Q: Which surface of the target does this binder cover?

A: Mainly a set of strands, with the adjoining loops and helices, on a family 3 bacterial extracellular solute-binding protein from Chromobacteriaceae. Every structure and binding effect here is computed, not measured.

Q: The target sequence is MLLLCLPALAETTLRAGVANDSGESLRTTVDGGLALAYRDALALIAQQSGIRFQLDYYPSQRLEQLFQVGKLDVEVGVHPSWRALSPVAGFYTQPVADEEFVLCLPPGKGKRPAPLSSLKGGTIGTLLGQRYPSLEAAFGSRKLLRDGSANEDEMLDKLRQGRVQAVVLERRRAQYWSRRDEGGAVCRANRWAACRCRCGCTRNTASCCPG

The 72-residue minibinder starts as LKRKKDDDYRRYMFYYINFNVPPEILEILKEKLGVGPPPNIDEDNDEDIEKDYKGFLKFQEMLKKNKGKKKK

Predicted structure:
Amino acid sequence: MLLLCLPALAETTLRAGVANDSGESLRTTVDGGLALAYRDALALIAQQSGIRFQLDYYPSQRLEQLFQVGKLDVEVGVHPSWRALSPVAGFYTQPVADEEFVLCLPPGKGKRPAPLSSLKGGTIGTLLGQRYPSLEAAFGSRKLLRDGSANEDEMLDKLRQGRVQAVVLERRRAQYWSRRDEGGAVCRANRWAACRCRCGCTRNTASCCPG
Amino acid sequence: LKRKKDDDYRRYMFYYINFNVPPEILEILKEKLGVGPPPNIDEDNDEDIEKDYKGFLKFQEMLKKNKGKKKK
């Protein structure tokens, strides 16, 4: 029973920022979405620490800039490799969320996941500044072509126009767009790998197929 | 050798806390949540991914316990 007084810390509010380049917000989050995962993680942190947080959304470049000049106390949803060369030191929590990336293709008869090889020579839409290790070799060798977009709306417009043959989306974002299948804004998520649903993964079977 | 993760991509995400946060606040975060220095970020090796996965599971376990306490 920890009913001991922690009043001074209850008055402290830290400024937290989360990137909005994907367009995800609490209003556009599907069940189990990243915006909800980040909110729930922040609420746990607040409850465990007695610290209050104010969460706001920023473009990714502005988020990093505000953190560097001391106008943000916390960046929400960062991979450490993105800050390896940052001039400002910082500290990391335990990992609070995961991202699973999938390829989305235009609507069609293909309901099964499409293998990456089926896109040979194709142009893949990505968000600017994002790295996808599984695709970087193909981009570097020009077996696939990268087309960067500033946000998901622009990227999906290119998909609808046929300017790209597929786009990379986080799984929950792919589900969001799939459910808003109106006016040709459709992509059907296809995984380029099936490991997360595969039982009997050689390294850690319980973690690969928790079902 | 053939155990590459390139086609089965998952990335784990962190909160990144400014070093200029008041020291007393930072000590609380370290104590309650295991906040620490940058993790090992070696390029695309299975060991780093597995380490992050285990940390993620530990955090998810904390979330479950916290919901259980609210239920009472």

Each round modifies the parent sequence, the best so far. Binder Asp7, in a loop, grazes target Ala193. Is aspartate 7 to lysine deleterious to binding?

A: No, it is predicted to be neutral, and the parent stays. Lys7 finds no lasting contact, so its charge probably matters little.

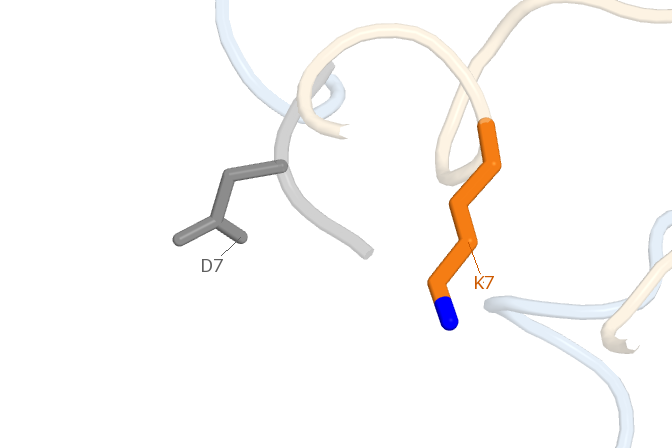
Aspartate 7 to lysine, old side chain gray and new orange, with no target residue (blue in close-ups) near enough to draw. Here and below, any dashes link polar atoms that lie close in one sampled model; the text counts only contacts that most of the models share.

Q: Binder Asp8 brushes target Arg196, and binder Ile17 pairs backbones with target Phe91. Does aspartate 8 to glutamine with isoleucine 17 to tyrosine tighten or loosen binding?

A: Predicted binding is far looser, with no reliable placement of the binder. Tyrosine may crowd the strand pairing, but either mutation could be responsible.

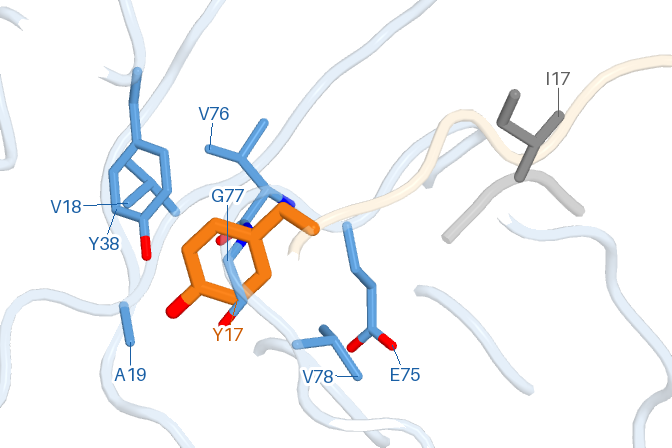
Isoleucine 17 to tyrosine, with target Tyr38, Glu75 and Val76.

Q: On the binder's strand, Met13 touches target Tyr38 and Trp82, among others, and Phe19 touches target Val88 and Ala89. With methionine 13 to proline and phenylalanine 19 to proline, would binding suffer?

A: No, it is expected to hold steady, and the parent stays. Lacking amide hydrogens, the prolines lose backbone bonds to target Ala97 and Ala89. New packing by binder Tyr9 and Ile17 may compensate.

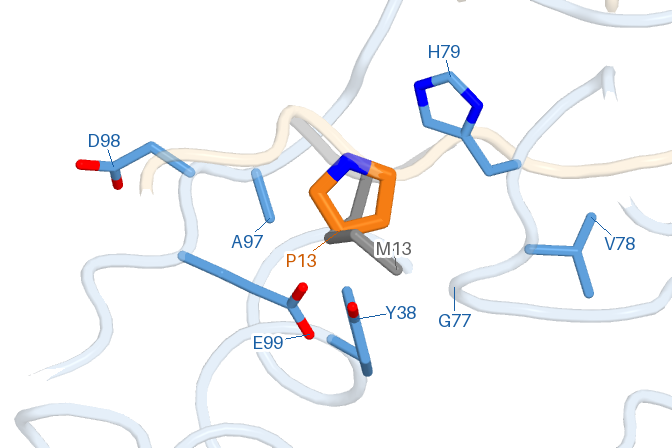
Methionine 13 to proline, with target Tyr38, Gly77 and Ala97.

Q: Binder Leu33, in the first helix, meets target Ile45, while Val35 in the following loop lies against target Phe91, Tyr92 and Thr93. Would leucine 33 to tyrosine with valine 35 to leucine compromise the hold?

A: Yes, severely, by prediction. No dependable pose emerges, so crowding by the larger side chains is only a guess.

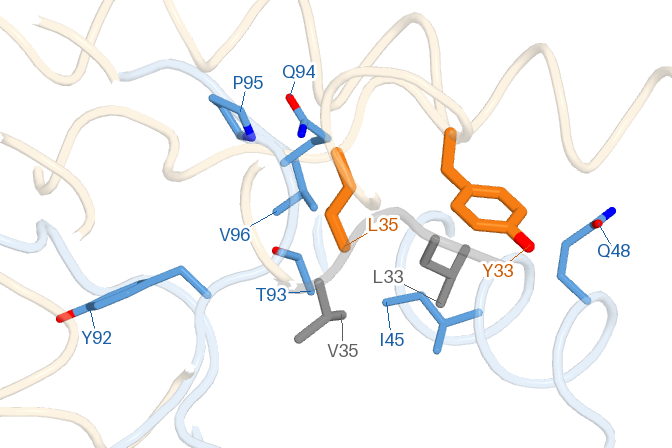
Leucine 33 to tyrosine and valine 35 to leucine, with target Ile45, Tyr92 and Thr93.

Q: Asn18, on the binder's strand, hydrogen-bonds to the backbone of target Phe67 and Leu72. Is asparagine 18 to tyrosine deleterious?

A: Yes, the computed loss is large, and the binder's position becomes uncertain. A bulky ring probably cannot reproduce the small amide's bonds.

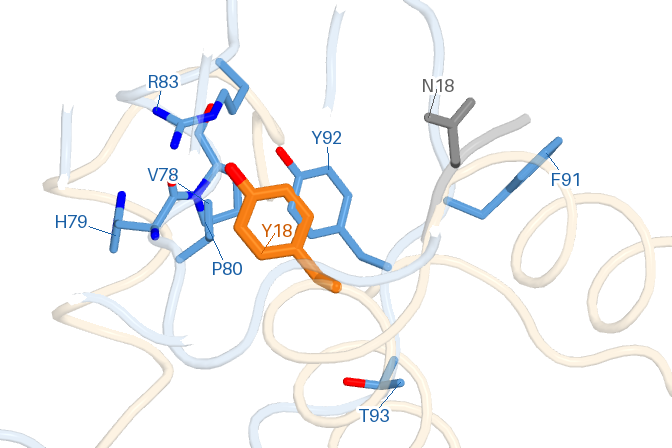
Asparagine 18 to tyrosine, with target Val78, Arg83 and Tyr92.

Q: Binder Tyr12 rests on target Pro95 and Asp98, and binder Ile28 on target Leu9 and Ser49. Does tyrosine 12 to threonine with isoleucine 28 to leucine bind more tightly or more loosely than the parent sequence?

A: More loosely, as modelled. Thr12 only skims the target, and Leu28 moves to target Ile51. Losing the ring's packing may be the cost, though neither mutation is tried alone.

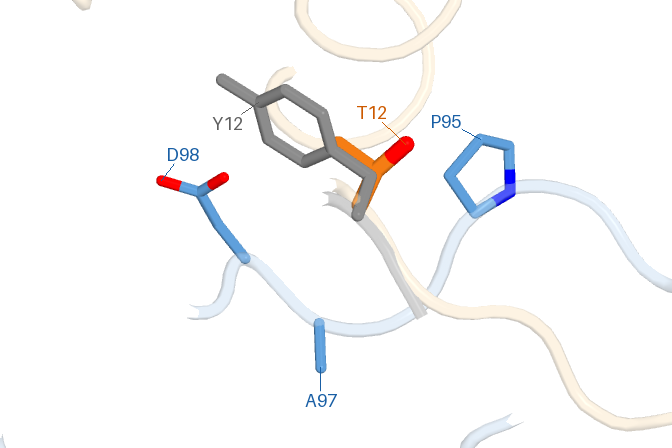
Tyrosine 12 to threonine, with target Pro95, Ala97 and Asp98.

Q: Phe59, in the binder's second helix, contacts target Ala41, Leu44 and Val96. Would binding suffer with phenylalanine 59 to leucine?

A: No, predicted binding improves, and this becomes the parent sequence. Leu59 sits against target Gln94 and Val96. A smaller hydrophobe may seat the helix better, but the contacts give no clear explanation.

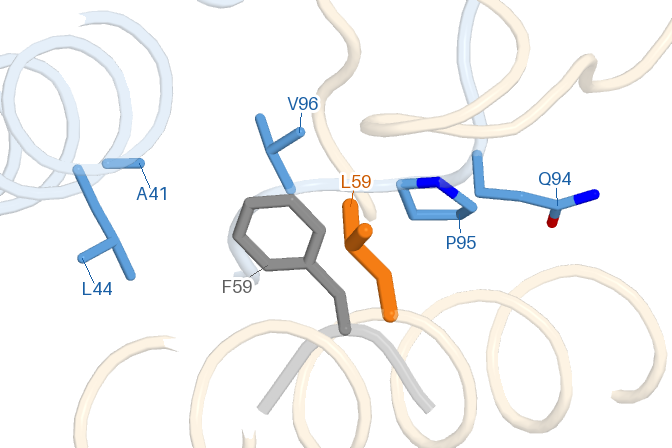
Phenylalanine 59 to leucine, with target Leu44, Gln94 and Val96.

Q: Binder Phe14 lies among target His79, Pro80, Tyr92, Gln94 and Pro95, and binder Leu63 touches target Leu44. Would phenylalanine 14 to valine with leucine 63 to tyrosine compromise the hold?

A: Yes, the modelled hold weakens greatly. Val14 keeps its backbone bonds but loses target His79, Gln94 and Pro95, while Tyr63 meets target Asp40. Valine may be too short, although the tyrosine could also contribute.

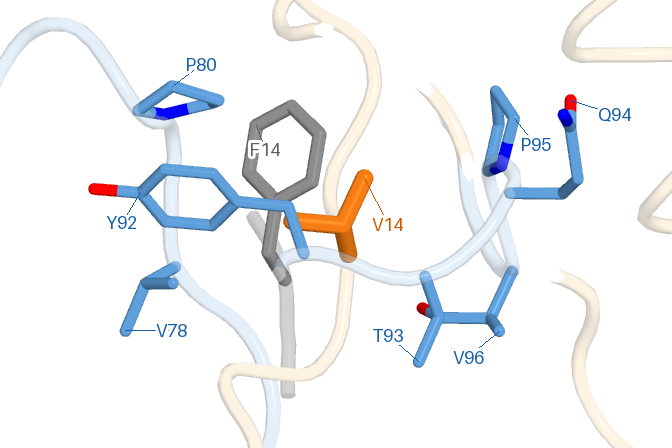
Phenylalanine 14 to valine, with target Pro80, Tyr92 and Pro95.

Q: Binder Met13 pairs backbones with target Val96 and Ala97, and binder Lys30 leans on target Phe91. Is methionine 13 to arginine with lysine 30 to isoleucine deleterious?

A: No, the pair is predicted to be advantageous and is carried forward. The binder's strand slides by two residues. Arg13 takes over from binder Arg11, bonding to the backbones of target Glu99 and Arg131, while Ile30 has no persistent contact. Arginine plausibly prefers this polar site to methionine's more hydrophobic one, though its effect is not isolated.

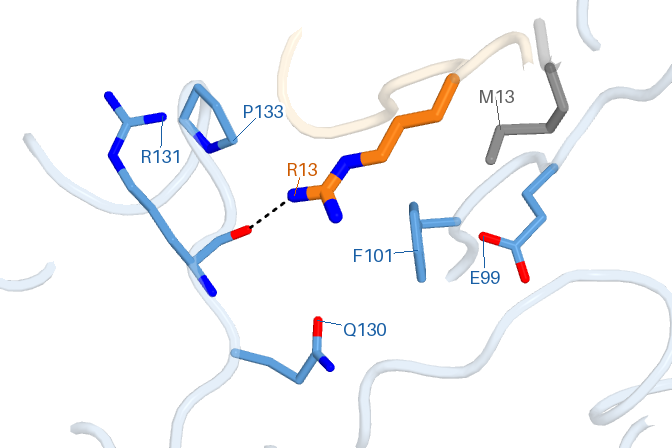
Methionine 13 to arginine, with target Glu99, Phe101 and Arg131.

Q: Binder Arg3 has no stable contact, and binder Phe19 now nestles among target Leu14, Ile45, Phe53 and Val74. Does arginine 3 to lysine with phenylalanine 19 to arginine tighten or loosen binding?

A: It loosens greatly in the prediction. Lys3 stays free, and the strand slips back, putting Arg19 against target Ala89. The hydrophobic pocket probably rejects a charge.

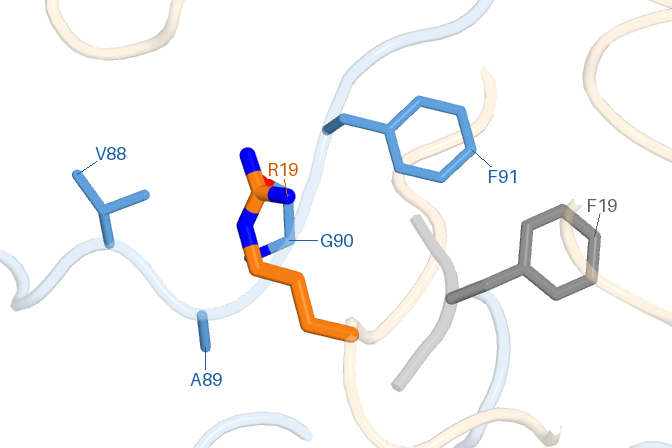
Phenylalanine 19 to arginine, with target Val88, Ala89 and Phe91.

Q: In the binder's loops, Arg11 touches target Phe101 and Ser134, and Glu43 touches target His79 and Trp82. With arginine 11 to threonine and glutamate 43 to proline, would binding suffer?

A: No, computed binding improves, and both join the parent sequence. Thr11 keeps the backbone bond to target Phe101 and reaches target Asn190. Pro43 lies against target His79 and Ser81, and binder Arg13 gains a hydrogen bond to target Gln130. Proline may steady its loop, but the credit cannot be divided.

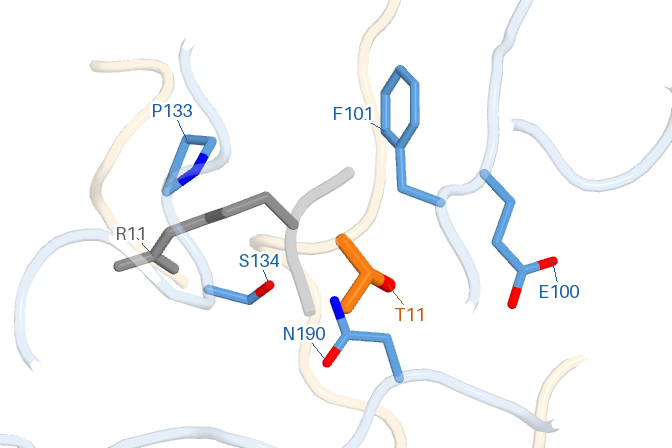
Arginine 11 to threonine, with target Phe101, Ser134 and Asn190.

Q: Binder Phe19 fills that hydrophobic pocket, and binder Pro38 touches target Ala89 and Tyr92. Would phenylalanine 19 to proline with proline 38 to alanine compromise the hold?

A: Yes, a much weaker hold is expected. The strand slides back, Pro19 sits by target Val88 and Ala89, and Ala38 hardly reaches target Tyr92. Pro19 is tolerated in the third round, perhaps because the ring it replaces there lies outside the pocket. Ala38 may also hurt.

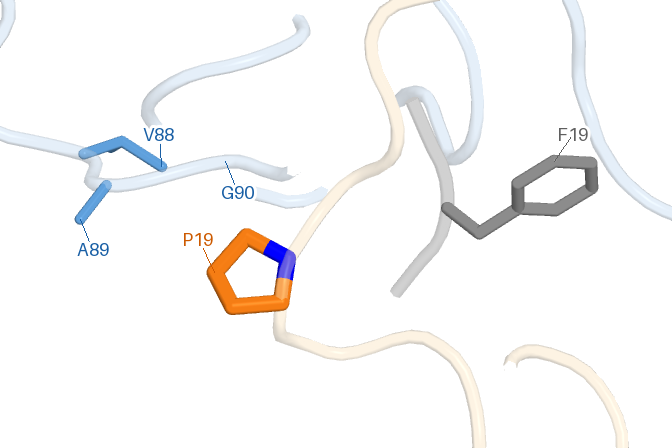
Phenylalanine 19 to proline, with target Val88, Ala89 and Gly90.

Q: Asp52, in the binder's second helix, hydrogen-bonds to target His79 and touches target Pro95. Is aspartate 52 to tryptophan deleterious?

A: Yes, strongly so in the model. Trp52 contacts target Pro95 and Asp98, but that packing apparently cannot replace the lost hydrogen bond.

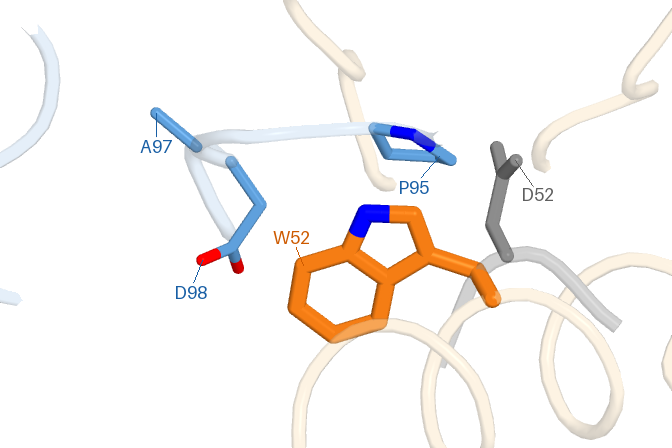
Aspartate 52 to tryptophan, with target Pro95, Ala97 and Asp98.

Q: Binder Arg13 bonds to target Gln130, and binder Pro43 rests on target His79 and Ser81. Is binding tighter or looser with arginine 13 to asparagine and proline 43 to serine?

A: Far looser, by prediction. Those contacts vanish, and both new residues touch target Pro133. Binder Asp44 and Asp52 also lose their bonds to target Arg131 and His79. Shorter reach at 13, a floppier loop, or both could explain it.

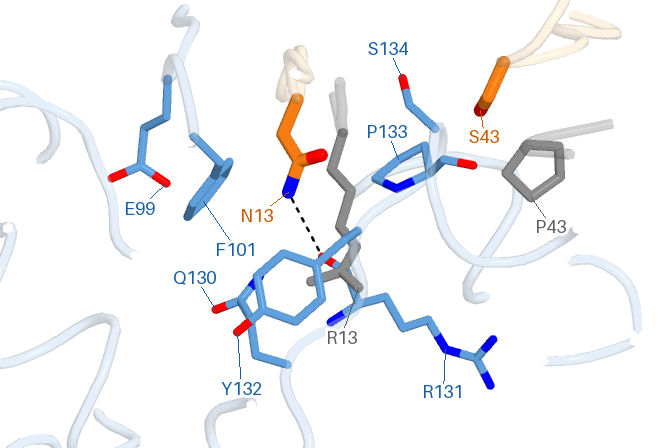
Arginine 13 to asparagine and proline 43 to serine, with target Gln130, Arg131 and Pro133.

Q: Binder Val35 covers target Phe91 through Thr93, and binder Asp44 forms a salt bridge with target Arg131. Would binding suffer with valine 35 to histidine and aspartate 44 to leucine?

A: Yes, predicted binding suffers greatly. His35 trades that packing for a backbone hydrogen bond to target Gln94, and Leu44 gives up the salt bridge to touch target Pro133 and Glu136. Either loss could matter.

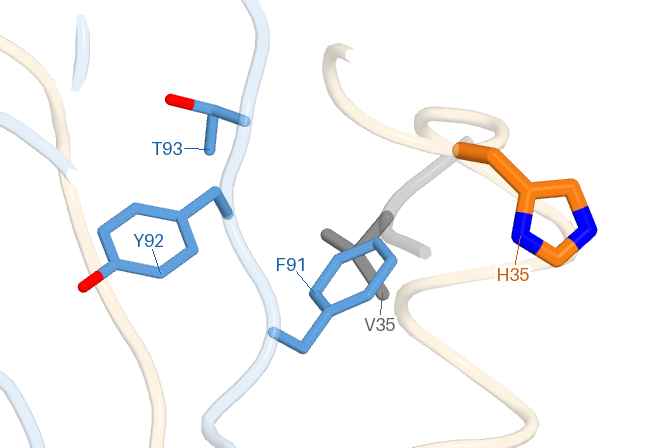
Valine 35 to histidine, with target Phe91, Tyr92 and Thr93.

Q: Which design ranks best overall?

A: The binder carrying Thr11, Arg13, Ile30, Pro43 and Leu59, predicted to bind far better than the start, with a confidently modelled interface: LKRKKDDDYRTYRFYYINFNVPPEILEILIEKLGVGPPPNIDPDNDEDIEKDYKGFLKLQEMLKKNKGKKKK

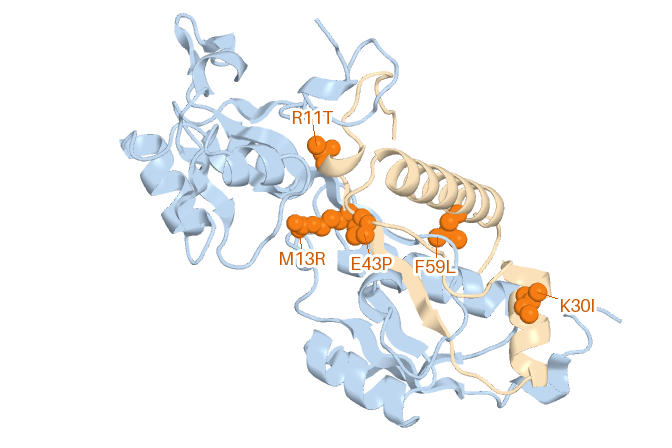
The final complex, target pale blue and binder pale orange, with side chains that differ from the start as orange spheres.

Q: What does this target want from a binder?

A: The predictions favor an extended segment, binder residues 11 to 20, bonded backbone to backbone with the target. Arg13 reaches toward target Gln130, aromatic Tyr15 meets target Tyr38 and Trp82, and Tyr16 meets target Pro80 and Tyr92. Hydrophobic Ile17 and Phe19 flank small, polar Asn18, with Phe19 in the pocket by target Phe53.

Elsewhere on the binder, they favor modest hydrophobes at 33, 35 and 59, prolines at 38 and 43, and aspartates at 44 and 52 facing target Arg131 and His79, though much of this rests on paired mutations. They disfavor bulky rings at 18 and 52, probably also at 17, smaller replacements for well-packed strand aromatics, and charge or proline at 19 once it occupies the pocket.